Scientist: The target is prostaglandin E synthase 3: MQPASAKWYDRRDYVFIEFCVEDSKDVNVNFEKLTFSCLRGSDNFKHLNEIDLFHCIDSNDCKHKRTDRSIFCCLRKGESGQSWPRLTKERAKLNWLSVDFNNWKDWEDDSDEDMSNFDHFSEDSQNSDDEKMPDLE

The starting antibody Fv, with each chain numbered sequentially, is: VH: QVQLVQSGAEVKKPGSSVKVSCKASGYNILYHITEWVRQAPGQGLEWMGIILLLVDATDYNQRFKGRVTITADESTSTAYMELSSLRSEDTAVYYCARNSSSLGNADRLWGQGTLVTVSS VL: DIVMTQTPLSLSVTPGQPASISCRSSQSLVNSKGNTLLHWYLQKPGQSPQLLIYEASNRLSGVPDRFSGSGSGTDFTLKISRVEAEDVGVYYCMQLLPTQATFGQGTKLEIK

Structure prediction before any mutation:
Amino acid sequence: MQPASAKWYDRRDYVFIEFCVEDSKDVNVNFEKLTFSCLRGSDNFKHLNEIDLFHCIDSNDCKHKRTDRSIFCCLRKGESGQSWPRLTKERAKLNWLSVDFNNWKDWEDDSDEDMSNFDHFSEDSQNSDDEKMPDLE
Amino acid sequence: QVQLVQSGAEVKKPGSSVKVSCKASGYNILYHITEWVRQAPGQGLEWMGIILLLVDATDYNQRFKGRVTITADESTSTAYMELSSLRSEDTAVYYCARNSSSLGNADRLWGQGTLVTVSS
Amino acid sequence: DIVMTQTPLSLSVTPGQPASISCRSSQSLVNSKGNTLLHWYLQKPGQSPQLLIYEASNRLSGVPDRFSGSGSGTDFTLKISRVEAEDVGVYYCMQLLPTQATFGQGTKLEIK
């Protein structure tokens, strides 16, 4: 098993992670410990990411959403307004993890836009009736 | 006043290196993406790379593979781009830019540009 | 790498006449959110580039309404309904789908 490639950014109230796996199957996200696992659609290769987060999250207010290209995770920060200098507690550079520069912005002004993707998500677009589907606000 | 002011024009020989500075005034570069873009004479724009100092992250155009290094110094509010092993085709105007967060990465605050001439 | 191809590379227009610039990408510029990450910049002589149109069709505040953008997927067009002397410069399309921005070759607009 190898970790899936992932990109991340934060906002005032949330941390966002995209796991870059096309046509993923058997997606499992455990927000109590941030773990992600799935099967890659092209060859059923198993991915596992174990992420010891920089700060605490409220696991009861976290969501994920699968698309044909990726799995998006939205993590509610335990403390609002605290910038994360990295995703992980450890400083070590991880070859599978990068910053999502395209979504990086000054979050003081506009934190709600990225949550709207979860509000407009169609449950019919997923291949399973997984009860962990992101809950729309 | 929010602005980016770059170092002055330079003339370099092939095989040497150049380091262009980009001083941010009116904001803290720690919290903003700084990009580097160049433009050869009579040519279009070419993206070189980016830095986000807050999370100690950089990314580079693979075309420059190992020749470009982007750094920043929060205490002086200055970003730097160093290009090594210079060739005559590296003659260009080099721009730094800050991305606009209100439009995603669609808009930029640009520095004035730095002409680097590589000639024997 | 996403390749951006502009046509024409040069355009000479009589004042008051329309102009049209095409931009083609080597792959779709629609991101996972459904946004089209294609933008149009103008670089006037001696100036840094300035944004005109973002996300294919949205005109930046302060840009005259004679500028319009259209297209989707891989084919995009910038139109100027009536060219004015102040519109001279080089127009670039730019994509931002991955972290690395990619520009078209540019289209130089001149007044006849």

Colleague: Every structure and binding effect here is a computer prediction, not a measurement.

Scientist: What happens with heavy V55A, light N31D and light K33D?

Colleague: Predicted affinity falls, so the start remains the running best. Heavy V55 in CDR-H2 sits against target W8, P85, V99 and W104. In CDR-L1, the light N31 backbone hydrogen-bonds to target R69, while light K33 bonds to target N103 and forms a salt bridge with D114. The variant cannot be placed reliably, so lost nonpolar bulk and a reversed charge are only plausible causes.

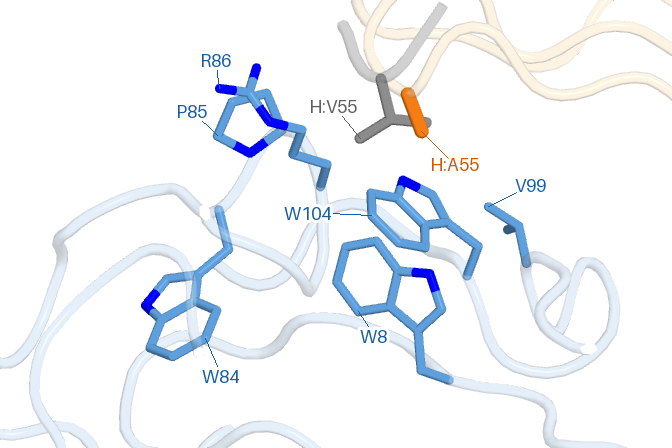
Heavy V55A by target W8, P85, V99 and W104, with the old side chain gray, the new one orange and target residues blue. Throughout, dashed lines are the polar contacts of just the one model drawn; the text counts only contacts that most of the models share.

Scientist: And heavy R108P with light L96R?

Colleague: That design is more likely to bind, by the model, and becomes the running best. Light R96 in CDR-L3 keeps leucine's backbone hydrogen bond to target N102 and also rests against that residue, perhaps through its longer reach. Heavy 108 in CDR-H3 has no consistent target contact either way. The pose shifts, with light K33 gaining a bond to target Y9 while heavy N105 and light P98 lose theirs to target N102, so neither mutation gets sole credit.

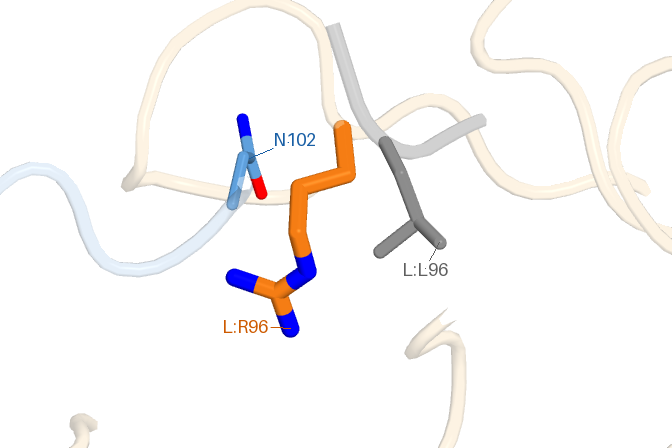
Light L96R beside target N102.

Scientist: On that background, what about heavy L54F, light N31D and light R96Y?

Colleague: Predicted affinity rises, and all three carry forward. Heavy 54 in CDR-H2 trades target W104 for S83, W84 and P85, where a flat ring could suit the tryptophan and proline. Light Y96 keeps its target N102 contacts and adds F101. The light D31 backbone restores the bond to target R69, which was missing after the shift. This design alone cannot separate their contributions.

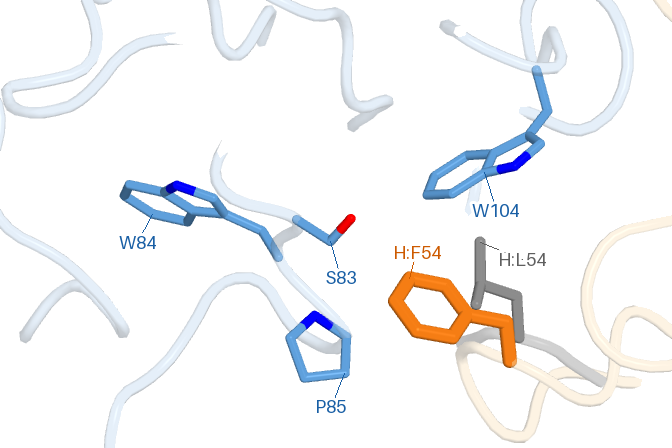
Heavy L54F with target S83, W84, P85 and W104.

Scientist: How does heavy F54L with light L60F compare?

Colleague: It is expected to reduce affinity greatly, and is set aside. Heavy L54 returns to target W104, leaving S83, W84 and P85. Light 60 in CDR-L2 stays clear of the target, so the missing heavy-chain ring is the more visible explanation.

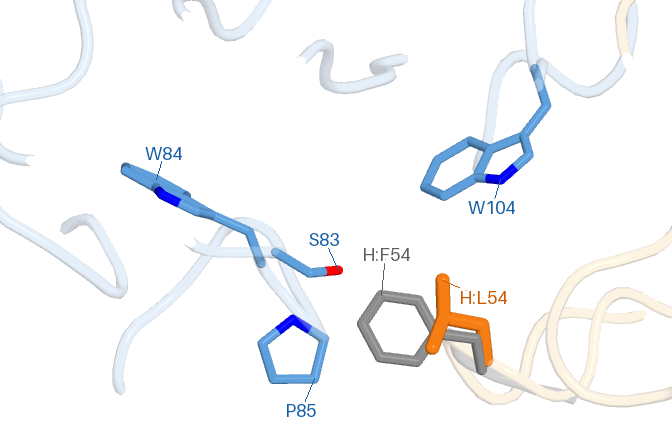
Heavy F54L near target S83, W84, P85 and W104.

Scientist: Suppose heavy F54L comes with light Y96L and light P98E?

Colleague: By the model, binding is less likely, so the running best stands. Heavy 54 again leaves the target W84 patch, and light L96 holds target N102 but loses F101. Light 98 in CDR-L3 gives up only a faint touch on target K7. Losing two aromatic surfaces probably costs more.

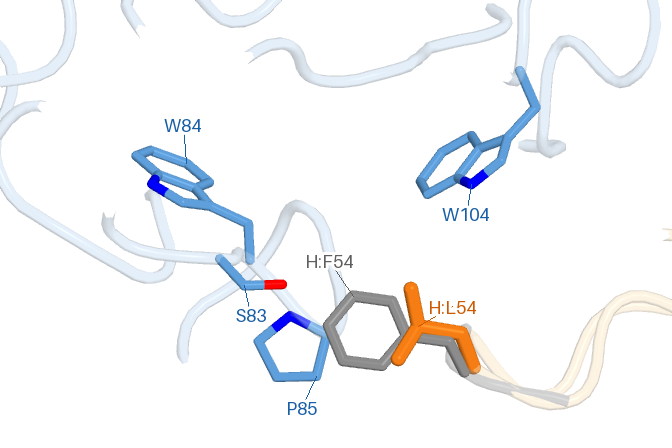
Heavy F54L alongside target S83, W84, P85 and W104.

Scientist: What about just light L60F and light Y96L?

Colleague: Predicted affinity falls, and neither is kept. Light L96 still lies against target N102, but its backbone bond and its contact with target F101 are gone. That could explain the fall, though an indirect effect of light F60, still off the interface, is possible.

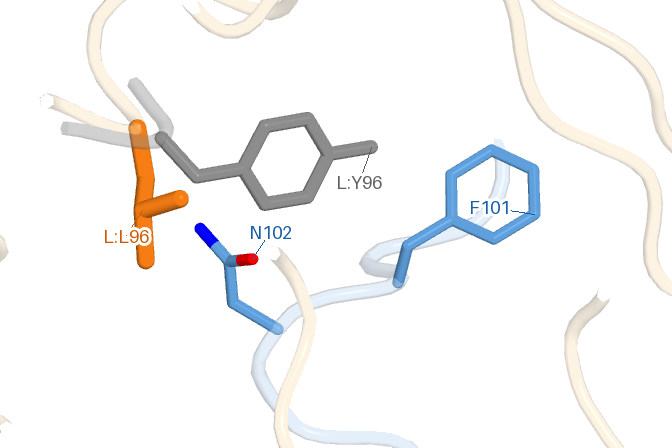
Light Y96L with target F101 and N102.

Scientist: And light Y96L paired with light P98E?

Colleague: Predicted affinity is about unchanged, and the running best stays. Light L96 retains only the backbone bond to target N102, and light 98 grazes target N102 instead of K7. Meanwhile light T99 meets target F101 and light K33 bonds to target N103, which may compensate. The tyrosine seems replaceable in this setting.

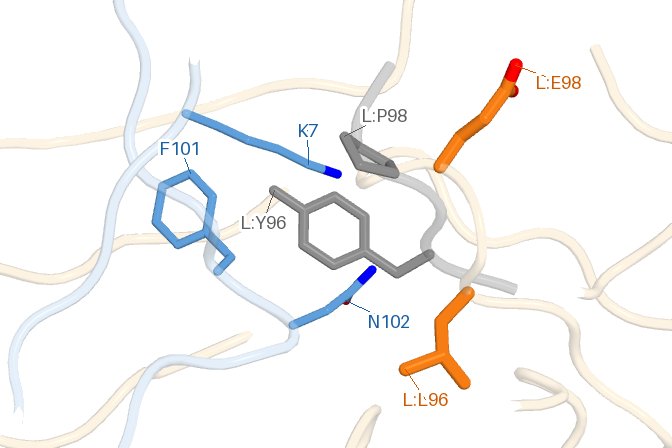
Light Y96L and P98E near target K7, F101 and N102.

Scientist: What if heavy F54L, light L60F and light Y96L are combined?

Colleague: That design is far less likely to bind, by the model, and is dropped. Heavy 54 retreats from the target W84 patch to W104, light 96 keeps just its backbone bond, and light 60 remains away from the target. The two light mutations cost less by themselves, so this comparison singles out heavy F54 as valuable, as does the pair of designs with light Y96L and P98E.

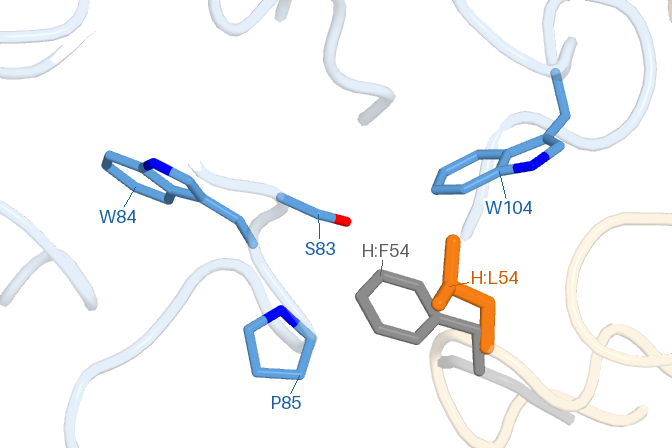
Heavy F54L shown with target S83, W84, P85 and W104.

Scientist: How about heavy L52N, heavy V55A and light K33N?

Colleague: Predicted affinity falls steeply, and none carries forward. In the running best, heavy L52 in CDR-H2 covers target F101 and W104, heavy V55 fills the adjoining nonpolar patch, and light K33 reaches target Y9 and F72. The variant's placement is too uncertain to give new contacts, but polar asparagine and small alanine presumably serve those surfaces poorly.

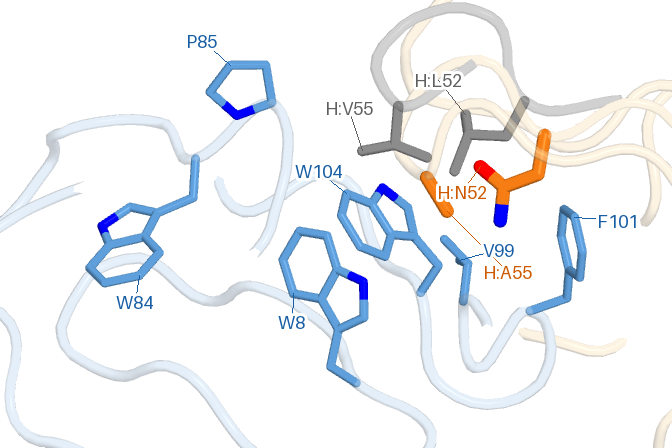
Heavy V55A and L52N, laid onto the earlier design's pose, near target W8, P85, V99, F101 and W104.

Scientist: What do heavy F54E, light D31V and light S32I do?

Colleague: They are expected to reduce affinity sharply, so the running best holds. Heavy E54 only skims target P85, W104 and W107, and its charge probably suits that nonpolar area badly. In CDR-L1, light V31 loses the bond to target R69, and light 32 swaps a hydrogen bond with target E18 for contact with F72. Light K33 also ends up near target R11, another positive charge.

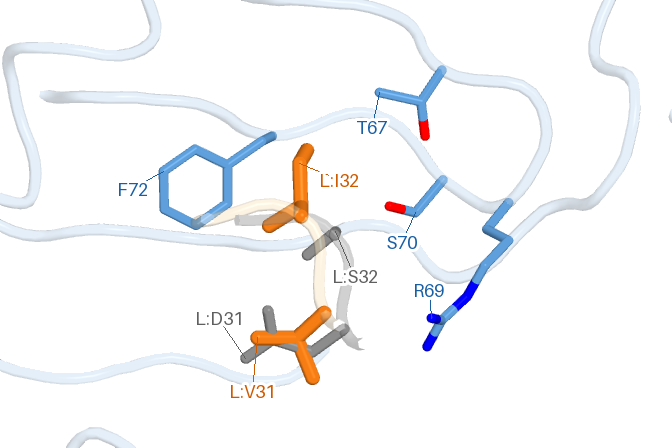
Light S32I and D31V near target R69 and F72, with the old binder laid onto the new pose.

Scientist: And heavy I33R, heavy S102E and light Y96L?

Colleague: The model makes binding much less likely, so these are left behind. Heavy 33 in CDR-H1 exchanges nonpolar contact with target F101 for bonds to the backbone of F101 and W104. Heavy 102 in CDR-H3 loses its bond to the target F101 backbone and merely brushes N102, while light L96 also releases target F101. The new bonds apparently cannot make up for loosening the hold on that residue.

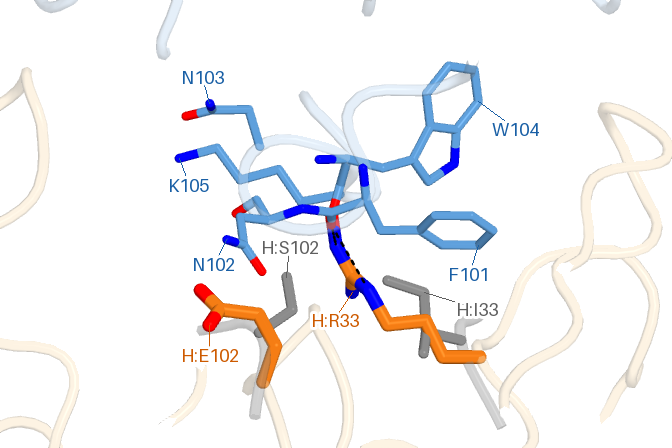
Heavy I33R and S102E around target F101, N102 and W104.

Scientist: What comes of heavy I51F, light D31Y and light S32L?

Colleague: A large fall in predicted affinity, leaving the running best in place. Heavy 51 in CDR-H2 hardly reaches target F101 either way. Light 31 switches its bond from target R69 to D100, and light L32 lies against target E18, F72 and F121 without serine's bond to E18. The contacts don't clearly explain so large a loss. Covering a charge with leucine or crowding CDR-H2 might contribute.

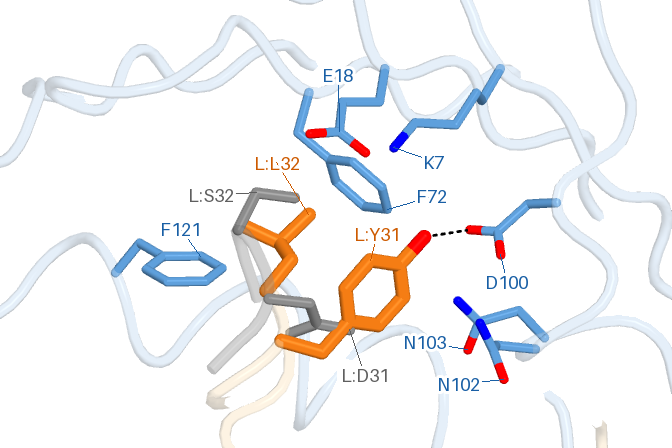
Light S32L and D31Y with target E18, F72, D100 and F121.

Scientist: How do heavy V55A, D56W and T58I fare?

Colleague: These CDR-H2 mutations are expected to reduce affinity greatly and are not retained. Heavy A55 keeps target W104 but loses W8, P85 and V99. Heavy 56 gives up a salt bridge and backbone bond to target K93 to lean on R91, while heavy 58 stays marginal to target F101. Both the lost packing and the lost charge pair are plausible causes.

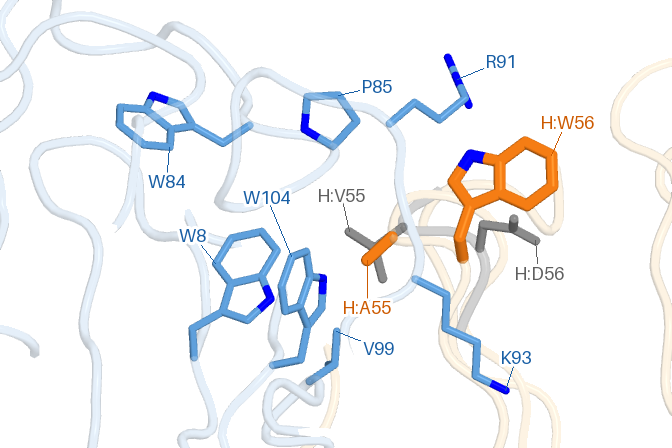
Heavy V55A and D56W near target W8, P85, R91, K93, V99 and W104.

Scientist: What about heavy L30K, light L60F and light P98E?

Colleague: They are expected to enhance affinity, and this design becomes the running best. None of the new side chains, including heavy K30 in CDR-H1, consistently meets the target, and light 98 loses its faint touch on target K7. Elsewhere heavy S102 engages target N102 and light K33 bonds to target N103, while light S32 loses its bond to target E18 and light Y96 leaves target F101. The benefit may be indirect, and the contacts don't identify its source.

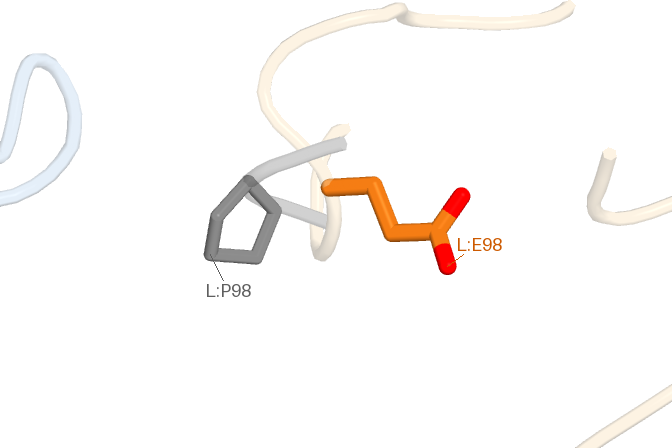
Light P98E, with the old binder laid onto the new pose and no target residue close enough to draw.

Scientist: Which design is best overall?

Colleague: That one, with a confidently modelled interface and far higher predicted affinity than the start. It carries heavy L30K, L54F and R108P, and light N31D, L60F, L96Y and P98E: VH: QVQLVQSGAEVKKPGSSVKVSCKASGYNIKYHITEWVRQAPGQGLEWMGIILLFVDATDYNQRFKGRVTITADESTSTAYMELSSLRSEDTAVYYCARNSSSLGNADPLWGQGTLVTVSS VL: DIVMTQTPLSLSVTPGQPASISCRSSQSLVDSKGNTLLHWYLQKPGQSPQLLIYEASNRFSGVPDRFSGSGSGTDFTLKISRVEAEDVGVYYCMQYLETQATFGQGTKLEIK

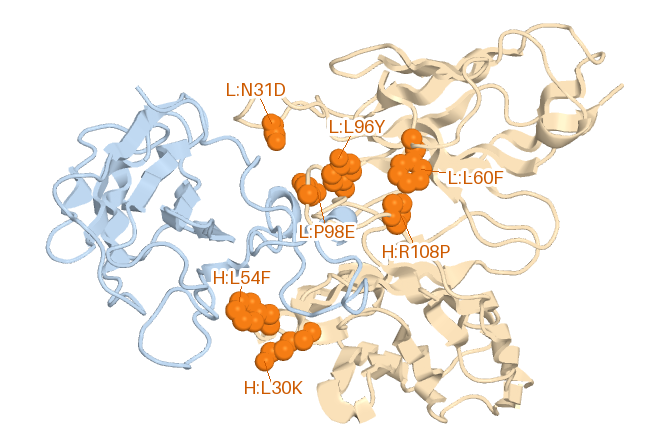
The whole final complex, with the target pale blue, the binder pale orange and side chains that differ from the start as orange spheres.

Scientist: So what does this target want from a binder?

Colleague: The predictions favor a nonpolar heavy-chain surface. Heavy I33, I50, L52 and A57 surround target F101, heavy V55 meets target W8, P85 and V99, and an aromatic ring at heavy 54 covers target S83, W84 and P85. Phenylalanine over leucine there is the best-isolated preference.

Beside that core they favor hydrogen bonds: from small, polar heavy S102 and the backbones of light 96 and 97 to target N102, from heavy N105 to target D106, and from the long light K33 to target Y9 and N103. Tyrosine suits light 96, though leucine is tolerated alongside light E98.

They disfavor designs that shrink heavy 55, put polar or charged groups at heavy 33, 52 or 54, or make light 31 and 32 hydrophobic, although each of those warnings rests on mutations made in combination.